The starting design was a nanobody (VHH) modelled against a DUF2442 domain-containing protein.

Target sequence: MDRLISCEFNMDNACVELKFANGSMIAIDTIAVENEVADNIYQRSELDYLIYNDPIGYADLILNGNPEIYLKTVTECKPLD

Starting nanobody: QWQLVESGGGLVQAGGSLRLSCTASGFPVSNSDNGWYRQTAGNEREWVAFIYKGGPIEYADSVKGRFTISRDNAKNTVYLQMNSLKPEDTAVYYCAAIFRERYISVTYWGQGTPVTVSS

Predicted complex (target, then binder):
């Protein structure tokens, strides 16, 4: 991929869109992601937070990371201490 | 390194025909959905014809029966056969390759080939 120009959430199609200098684009369907990887309302809320506040971090998680493991880690309360 | 290059555009009289070609380099067209779009000055890019990775084909209503999209995997090329051309078909024509996996799509565009249909 060429140089990244922008990474923004597009409310019209509910996609995080990465646009590159050569004219190419990556679109991440945020609804499809949430339906596939989020198990509860807390995990959906974490994804929504990233979409609106850190779309670059969201894109990195989805493209390069493991969203199911991430969501489990950051939203799970440990009941034992 | 991944490129799409359109060719075959030009000046043609109304009622005439043109065949546009879109040759990919760096990837096989068989791994993508492929489309033709067109754009006139001051307007948004308009979808014309689409061939899905699995083979289904769709056309915009304005070109049905006149345009035919096809794909030659051996030549790594997508074609648009345009018959019965009208002045309103005048535009710059772009090809696109779209890759879809799971919840992600990646779109590549060509540079465009101009088509002028004179009355």

Residues are numbered sequentially along each chain, not by an antibody scheme. Every structure and every effect on binding described here came from computation, not experiment.

The nanobody laid its CDR3 loop alongside a target strand, much as neighbouring strands pair in a β-sheet. Binder residues Y103, S105 and T107 made backbone hydrogen bonds to target D29, A27 and M25, respectively. The ring of Y103 rested against target helix residues A32, V33, E36 and I62, and the adjacent R102 lay against E36 and formed a salt bridge with it. Binder I104, V106 and Y108 touched target L63, I26 and S24, respectively. This design was the first reference, meaning the best design so far, on which each variant was built and against which it was judged.

## Variant 1: R102M+Y103R

Incorporating R102M+Y103R was predicted to reduce affinity sharply. No reliable pose emerged, so the new contacts were unknown. Methionine could not keep the salt bridge to target E36, and arginine put a charge where a ring had covered a largely nonpolar patch. Either change could have contributed.

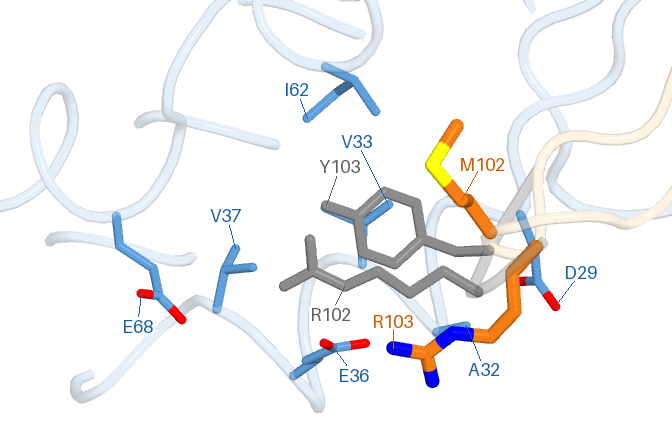
R102M+Y103R laid onto the reference pose near target V33, E36 and I62, with old side chains gray, new ones orange and target residues blue. Only one of the repeated predictions is pictured each time, with dashes for its possible hydrogen bonds; the text counts only contacts that most of the models share.

## Variant 2: R102I+S105E

For the R102I+S105E variant, predicted binding to the target deteriorated. I102 lost the salt bridge and only grazed target A32 and E36, while E105 kept the backbone bond to A27. Removing a positive charge and adding a negative one may have suited this acidic target poorly.

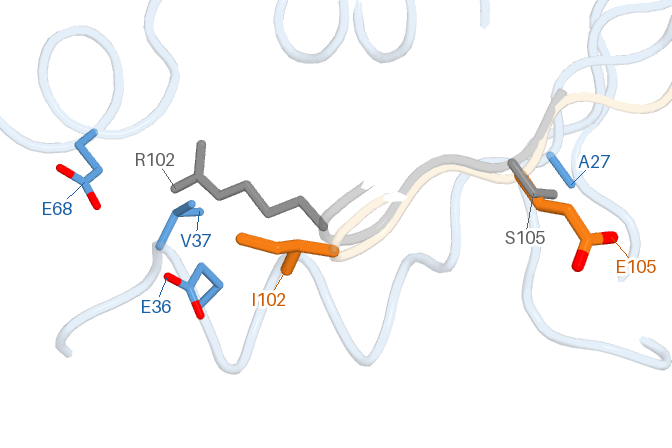
R102I+S105E with target A27, E36, V37 and E68.

## Variant 3: Y103W+Y108I

The Y103W+Y108I variant was predicted to bind the target better, and it became the reference. W103 kept the tyrosine's contacts, reached target V37 and P67, and hydrogen-bonded to E36. I108 only brushed target S24. Elsewhere, binder W2 met target I26, I104 met I28, and W109 made a backbone hydrogen bond to N22, while R102 kept its salt bridge but no longer lay against E36. The larger indole plausibly covered the helical patch more fully, although neither substitution was tested alone.

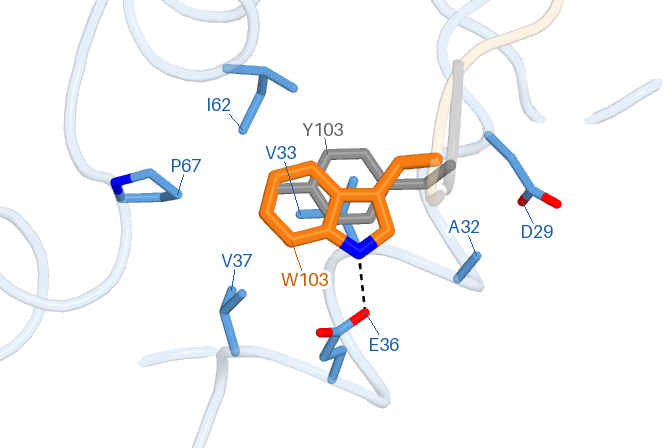
Y103W among target A32, V33, E36, V37, I62 and P67.

## Variant 4: V106W

Incorporating V106W reduced the computed affinity. Tryptophan touched target I26 just as valine had, but the newly gained contacts of binder W2, I104 and W109 disappeared. Its bulk probably displaced the surrounding residues without finding a new partner.

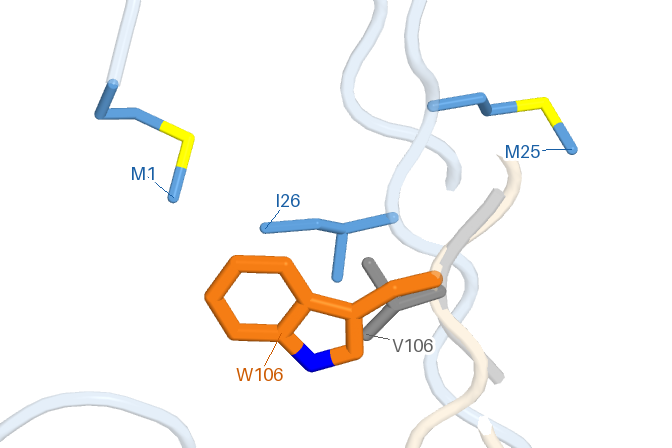
V106W beside target M1, M25 and I26.

## Variant 5: S105W

For the S105W variant, modelled binding improved, and the substitution joined Y103W+Y108I in the reference. Position 105 still made only its backbone bond to target A27. The changes lay around it: binder R100 gained a salt bridge to target D29, I104 reached I26, and I108 reached M1, while V106 left I26. The tryptophan may therefore have acted indirectly, by altering how the loop sat.

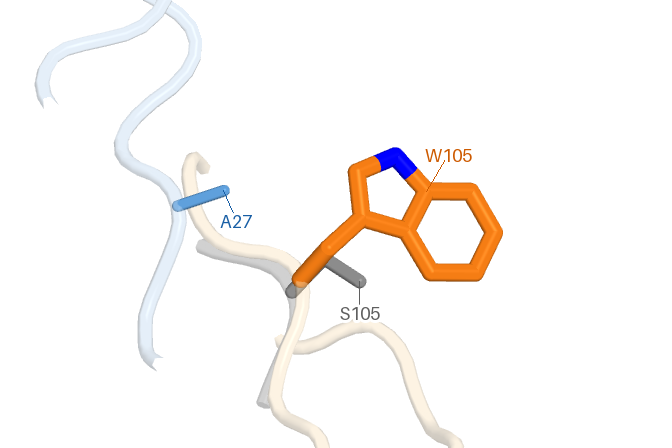
S105W opposite target A27.

## Variant 6: R102S

The R102S variant was predicted to bind about as well as the reference and was not kept. Serine gave up the salt bridge to target E36 and found no lasting partner, while binder R100 settled against D29. The bridge was apparently dispensable in this setting.

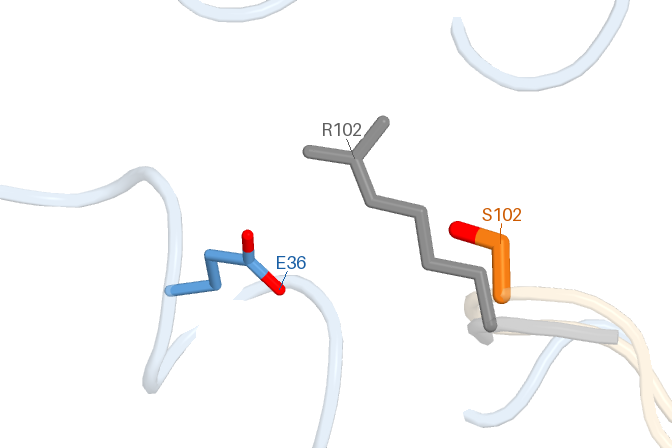
R102S near target E36.

## Variant 7: W103Y+W105S+V106I

Incorporating W103Y+W105S+V106I lowered the predicted affinity. Y103 fell short of target V37 and P67, S105 kept its backbone bond, and I106 touched I26. Binder R102 gained a salt bridge to target E68, but R100 lost its bridge to D29, and I104 withdrew from I26 and I28. Undoing S105W, which had helped on its own, probably explained part of the decline.

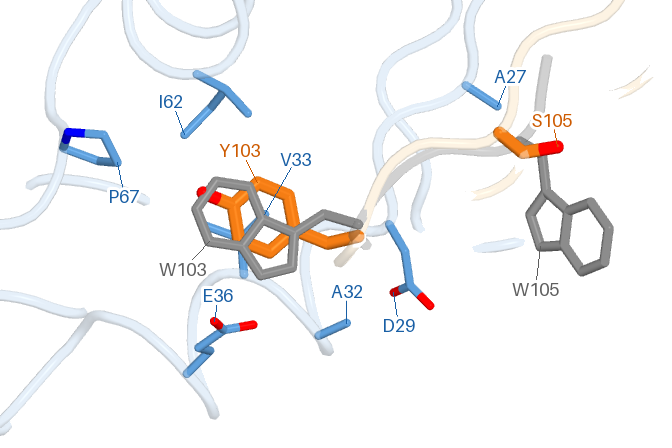
W103Y+W105S with target A27, D29, V33, E36 and P67.

## Variant 8: E101F+W103F+I108Y

For the E101F+W103F+I108Y variant, computed binding deteriorated greatly. Position 101 had no stable contact before or after. F103 lost target V37, P67 and the hydrogen bond to E36, and Y108 touched S24 instead of M1. Although W105 remained, binder R100 lost its salt bridge, and W2 and I104 left target I26. The losses were spread too widely to assign to one substitution.

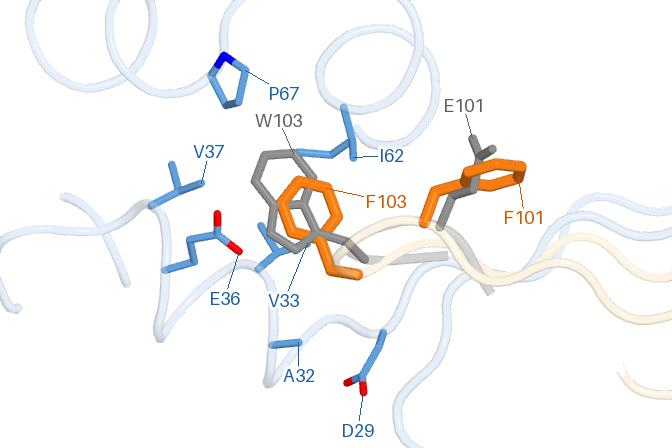
E101F+W103F with target D29, V33, E36, V37 and P67.

## Variant 9: W103M+I104R+I108Y

The W103M+I104R+I108Y variant was predicted to bind far worse, and it could not be placed on the target with confidence. I104 had nestled among target I26, I28 and L63, where an arginine's charge would probably be costly to bury. Losing the aromatic ring at 103 may have added to the penalty.

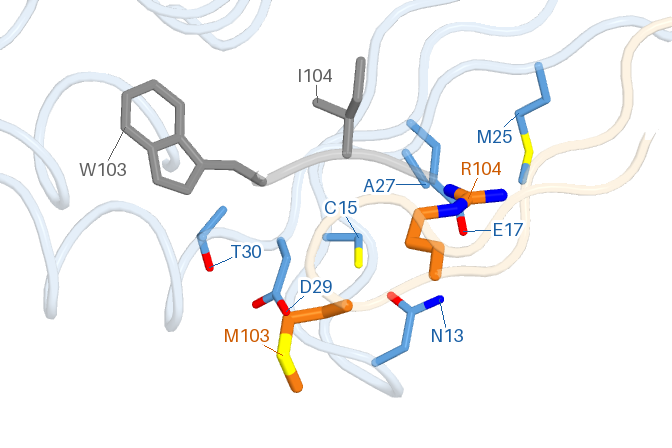
W103M+I104R laid onto the reference pose, with target residues including M25, A27, D29 and T30.

## Variant 10: W103Y+W105R+I108Y

Incorporating W103Y+W105R+I108Y cut the modelled affinity steeply. Y103 covered less of the helical patch, although R105 leaned on target A27, Y108 touched both M1 and S24, and V106 returned to I26. Once again, binder R100 lost its salt bridge, and W2 and I104 left target I26. The new local contacts apparently did not make up for these losses.

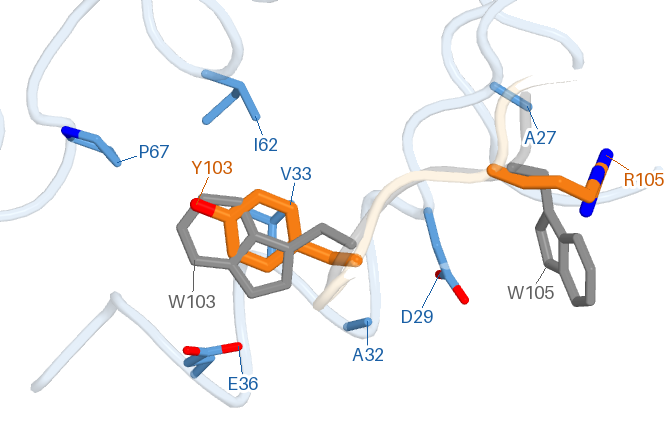
W103Y+W105R with target A27, D29, E36, I62 and P67.

## Variant 11: T107R

For the T107R variant, predicted binding persisted essentially unchanged, and the reference stood. Arginine kept the backbone bond to target M25, lay against that residue and hydrogen-bonded to the backbone of G23. The cost of immobilizing a long, charged side chain may have cancelled these gains.

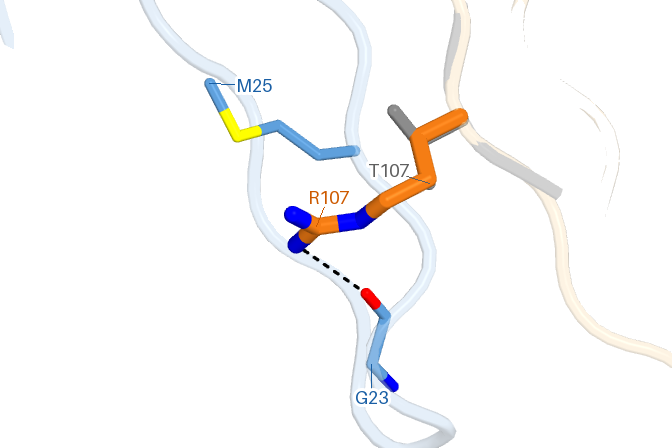
T107R beside target G23 and M25.

## Variant 12: W103F+W105R+V106F

The W103F+W105R+V106F variant bound far worse in the prediction. F106 spread across target S24, M25 and I26, R105 touched A27, and R102 gained a salt bridge to E68. However, F103 lacked the tryptophan's reach and its hydrogen bond to E36. As in variants 8 and 10, the R100 salt bridge and the contacts of W2 and I104 with target I26 were lost, suggesting a similar unfavorable shift of the loop.

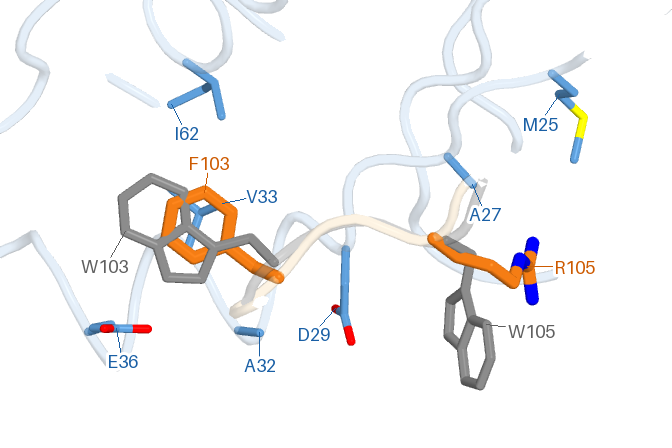
W103F+W105R with target M25, A27, D29, E36 and I62.

## Variant 13: W103Y+I104A+V106I

Incorporating W103Y+I104A+V106I did not appreciably alter the predicted affinity, and the variant was not carried forward. Y103 touched target V33, E36, V37 and I62. The small A104 kept I28 but lost I26 and L63, while I106 took up contact with I26, perhaps in compensation. With W105 and the R100 salt bridge retained, tryptophan at 103 did not appear essential.

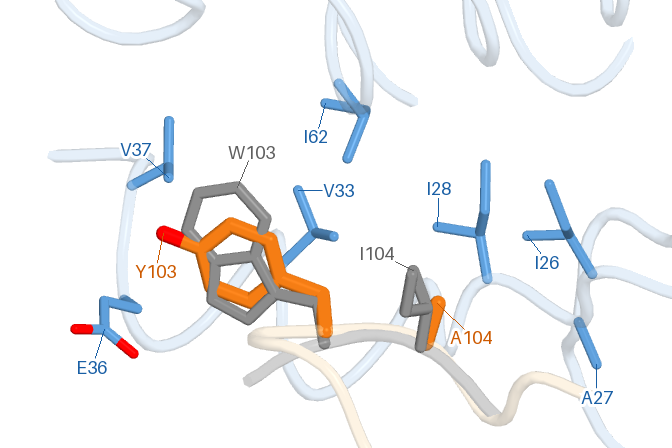
W103Y+I104A with target I26, I28, V33, V37 and I62.

## Variant 14: V106P

For the V106P variant, modelled binding deteriorated severely, leaving no dependable pose. Valine had only skimmed target M25, but it sat between two residues whose backbones paired with the target. Proline lacks an amide hydrogen and restricts the backbone, so it probably disrupted that strand.

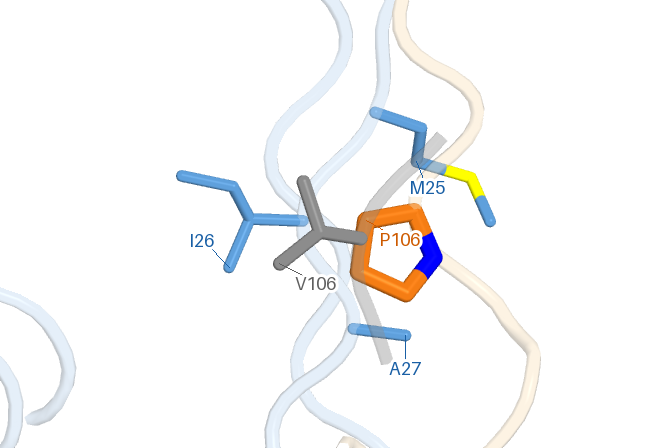
V106P laid onto the reference pose beside target M25, I26 and A27.

## Variant 15: V106E

The V106E variant was predicted to bind the target far worse, and its placement was uncertain. Glutamate would have brought a negative charge near the nonpolar M25 and I26 of an already acidic target. A position with little direct contact could evidently still be selective.

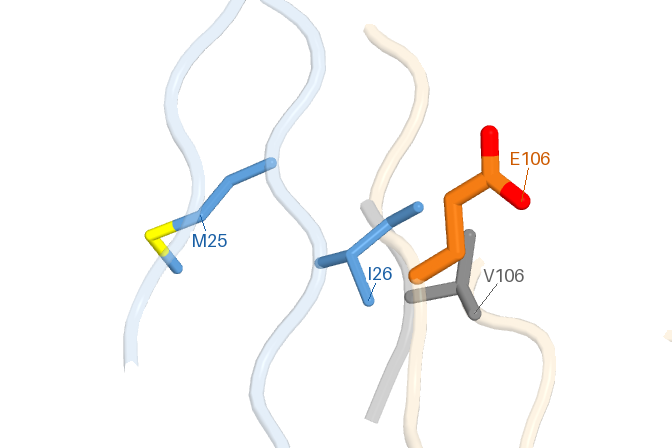
V106E near target M25 and I26.

## Variant 16: W103Y+I104L+T107F

Incorporating W103Y+I104L+T107F boosted the predicted affinity, making this the new reference. Y103 gave up target V37, P67 and the hydrogen bond to E36, while L104 kept I26, I28 and L63. F107 retained its backbone bond and also rested against target M25, a pairing of aromatic ring and methionine that is often favorable. Binder R100 and R102 settled against target D29 and E36, respectively, and R102 added a salt bridge to E68. Better packing along the loop may have outweighed the smaller ring at 103, but no single substitution could be credited.

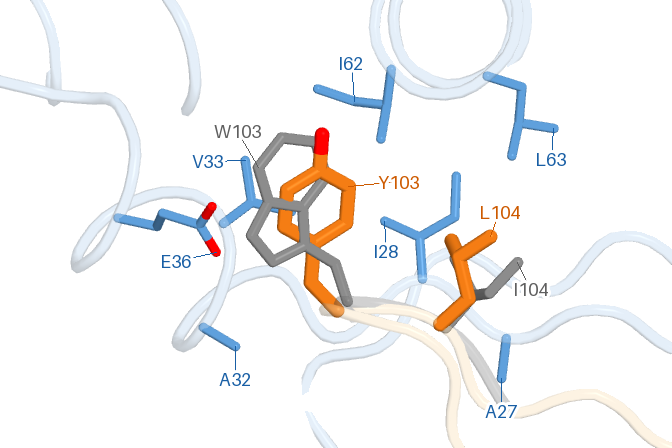
W103Y+I104L with target I28, V33, E36, I62 and L63.

## Variant 17: Y103R+F107I

For the Y103R+F107I variant, computed binding deteriorated sharply, and no trustworthy pose was found. The substitutions removed the rings that had rested on the target's helical patch and on M25. The echo of variant 1 suggested that arginine suited position 103 poorly, though it was never tried alone.

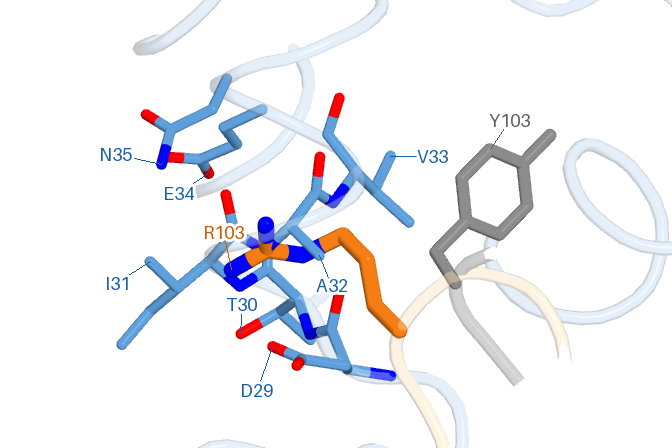
Y103R laid onto the reference pose near target D29, A32, V33 and E34.

## The resulting design and what the target wants

The best design was variant 16, which differed from the start by I104L+S105W+T107F+Y108I and was predicted to bind far better than it.

Final nanobody: QWQLVESGGGLVQAGGSLRLSCTASGFPVSNSDNGWYRQTAGNEREWVAFIYKGGPIEYADSVKGRFTISRDNAKNTVYLQMNSLKPEDTAVYYCAAIFRERYLWVFIWGQGTPVTVSS

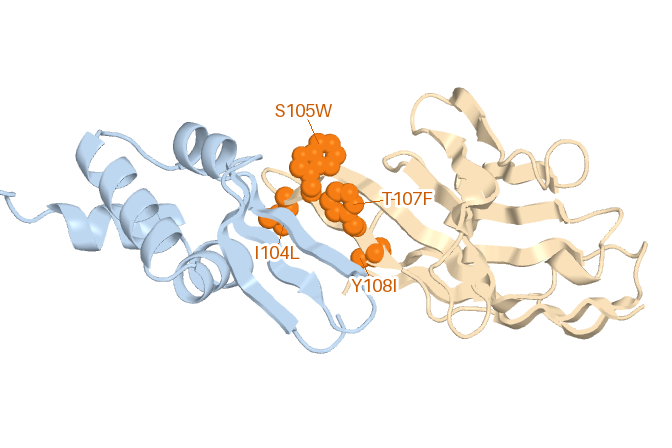
The whole final complex, with the target pale blue, the binder pale orange and the side chains that differ from the start as orange spheres.

The predictions favored a CDR3 that paired with target D29, A27 and M25 through the backbone of binder positions 103, 105 and 107. Along that strand, they favored tyrosine or tryptophan at 103 against target A32, V33, E36 and I62, and an aliphatic residue such as leucine at 104 against I26, I28 and L63. Tryptophan at 105 was the only substitution to help on its own, seemingly indirectly. Position 106 was best kept modest in size and nonpolar, as with valine. Phenylalanine at 107, over target M25, and isoleucine at 108, near M1 and S24, each belonged to a favored combination.

Around this core, the confidently modelled final interface placed framework W2 on target I26 and W109 at G23 and S24. Binder R100 paired with target D29, and R102 with E36 and E68, although R102 had seemed replaceable in an earlier reference.

The predictions disfavored proline, glutamate and tryptophan at 106, each tested alone. They also went against combinations that put arginine, methionine or phenylalanine at 103, or a charged residue at 104 or 105. Extra local contacts were no guarantee of improvement, and every variant seen to lose the R100 salt bridge together with the contact between position 104 and target I26 was predicted to bind worse.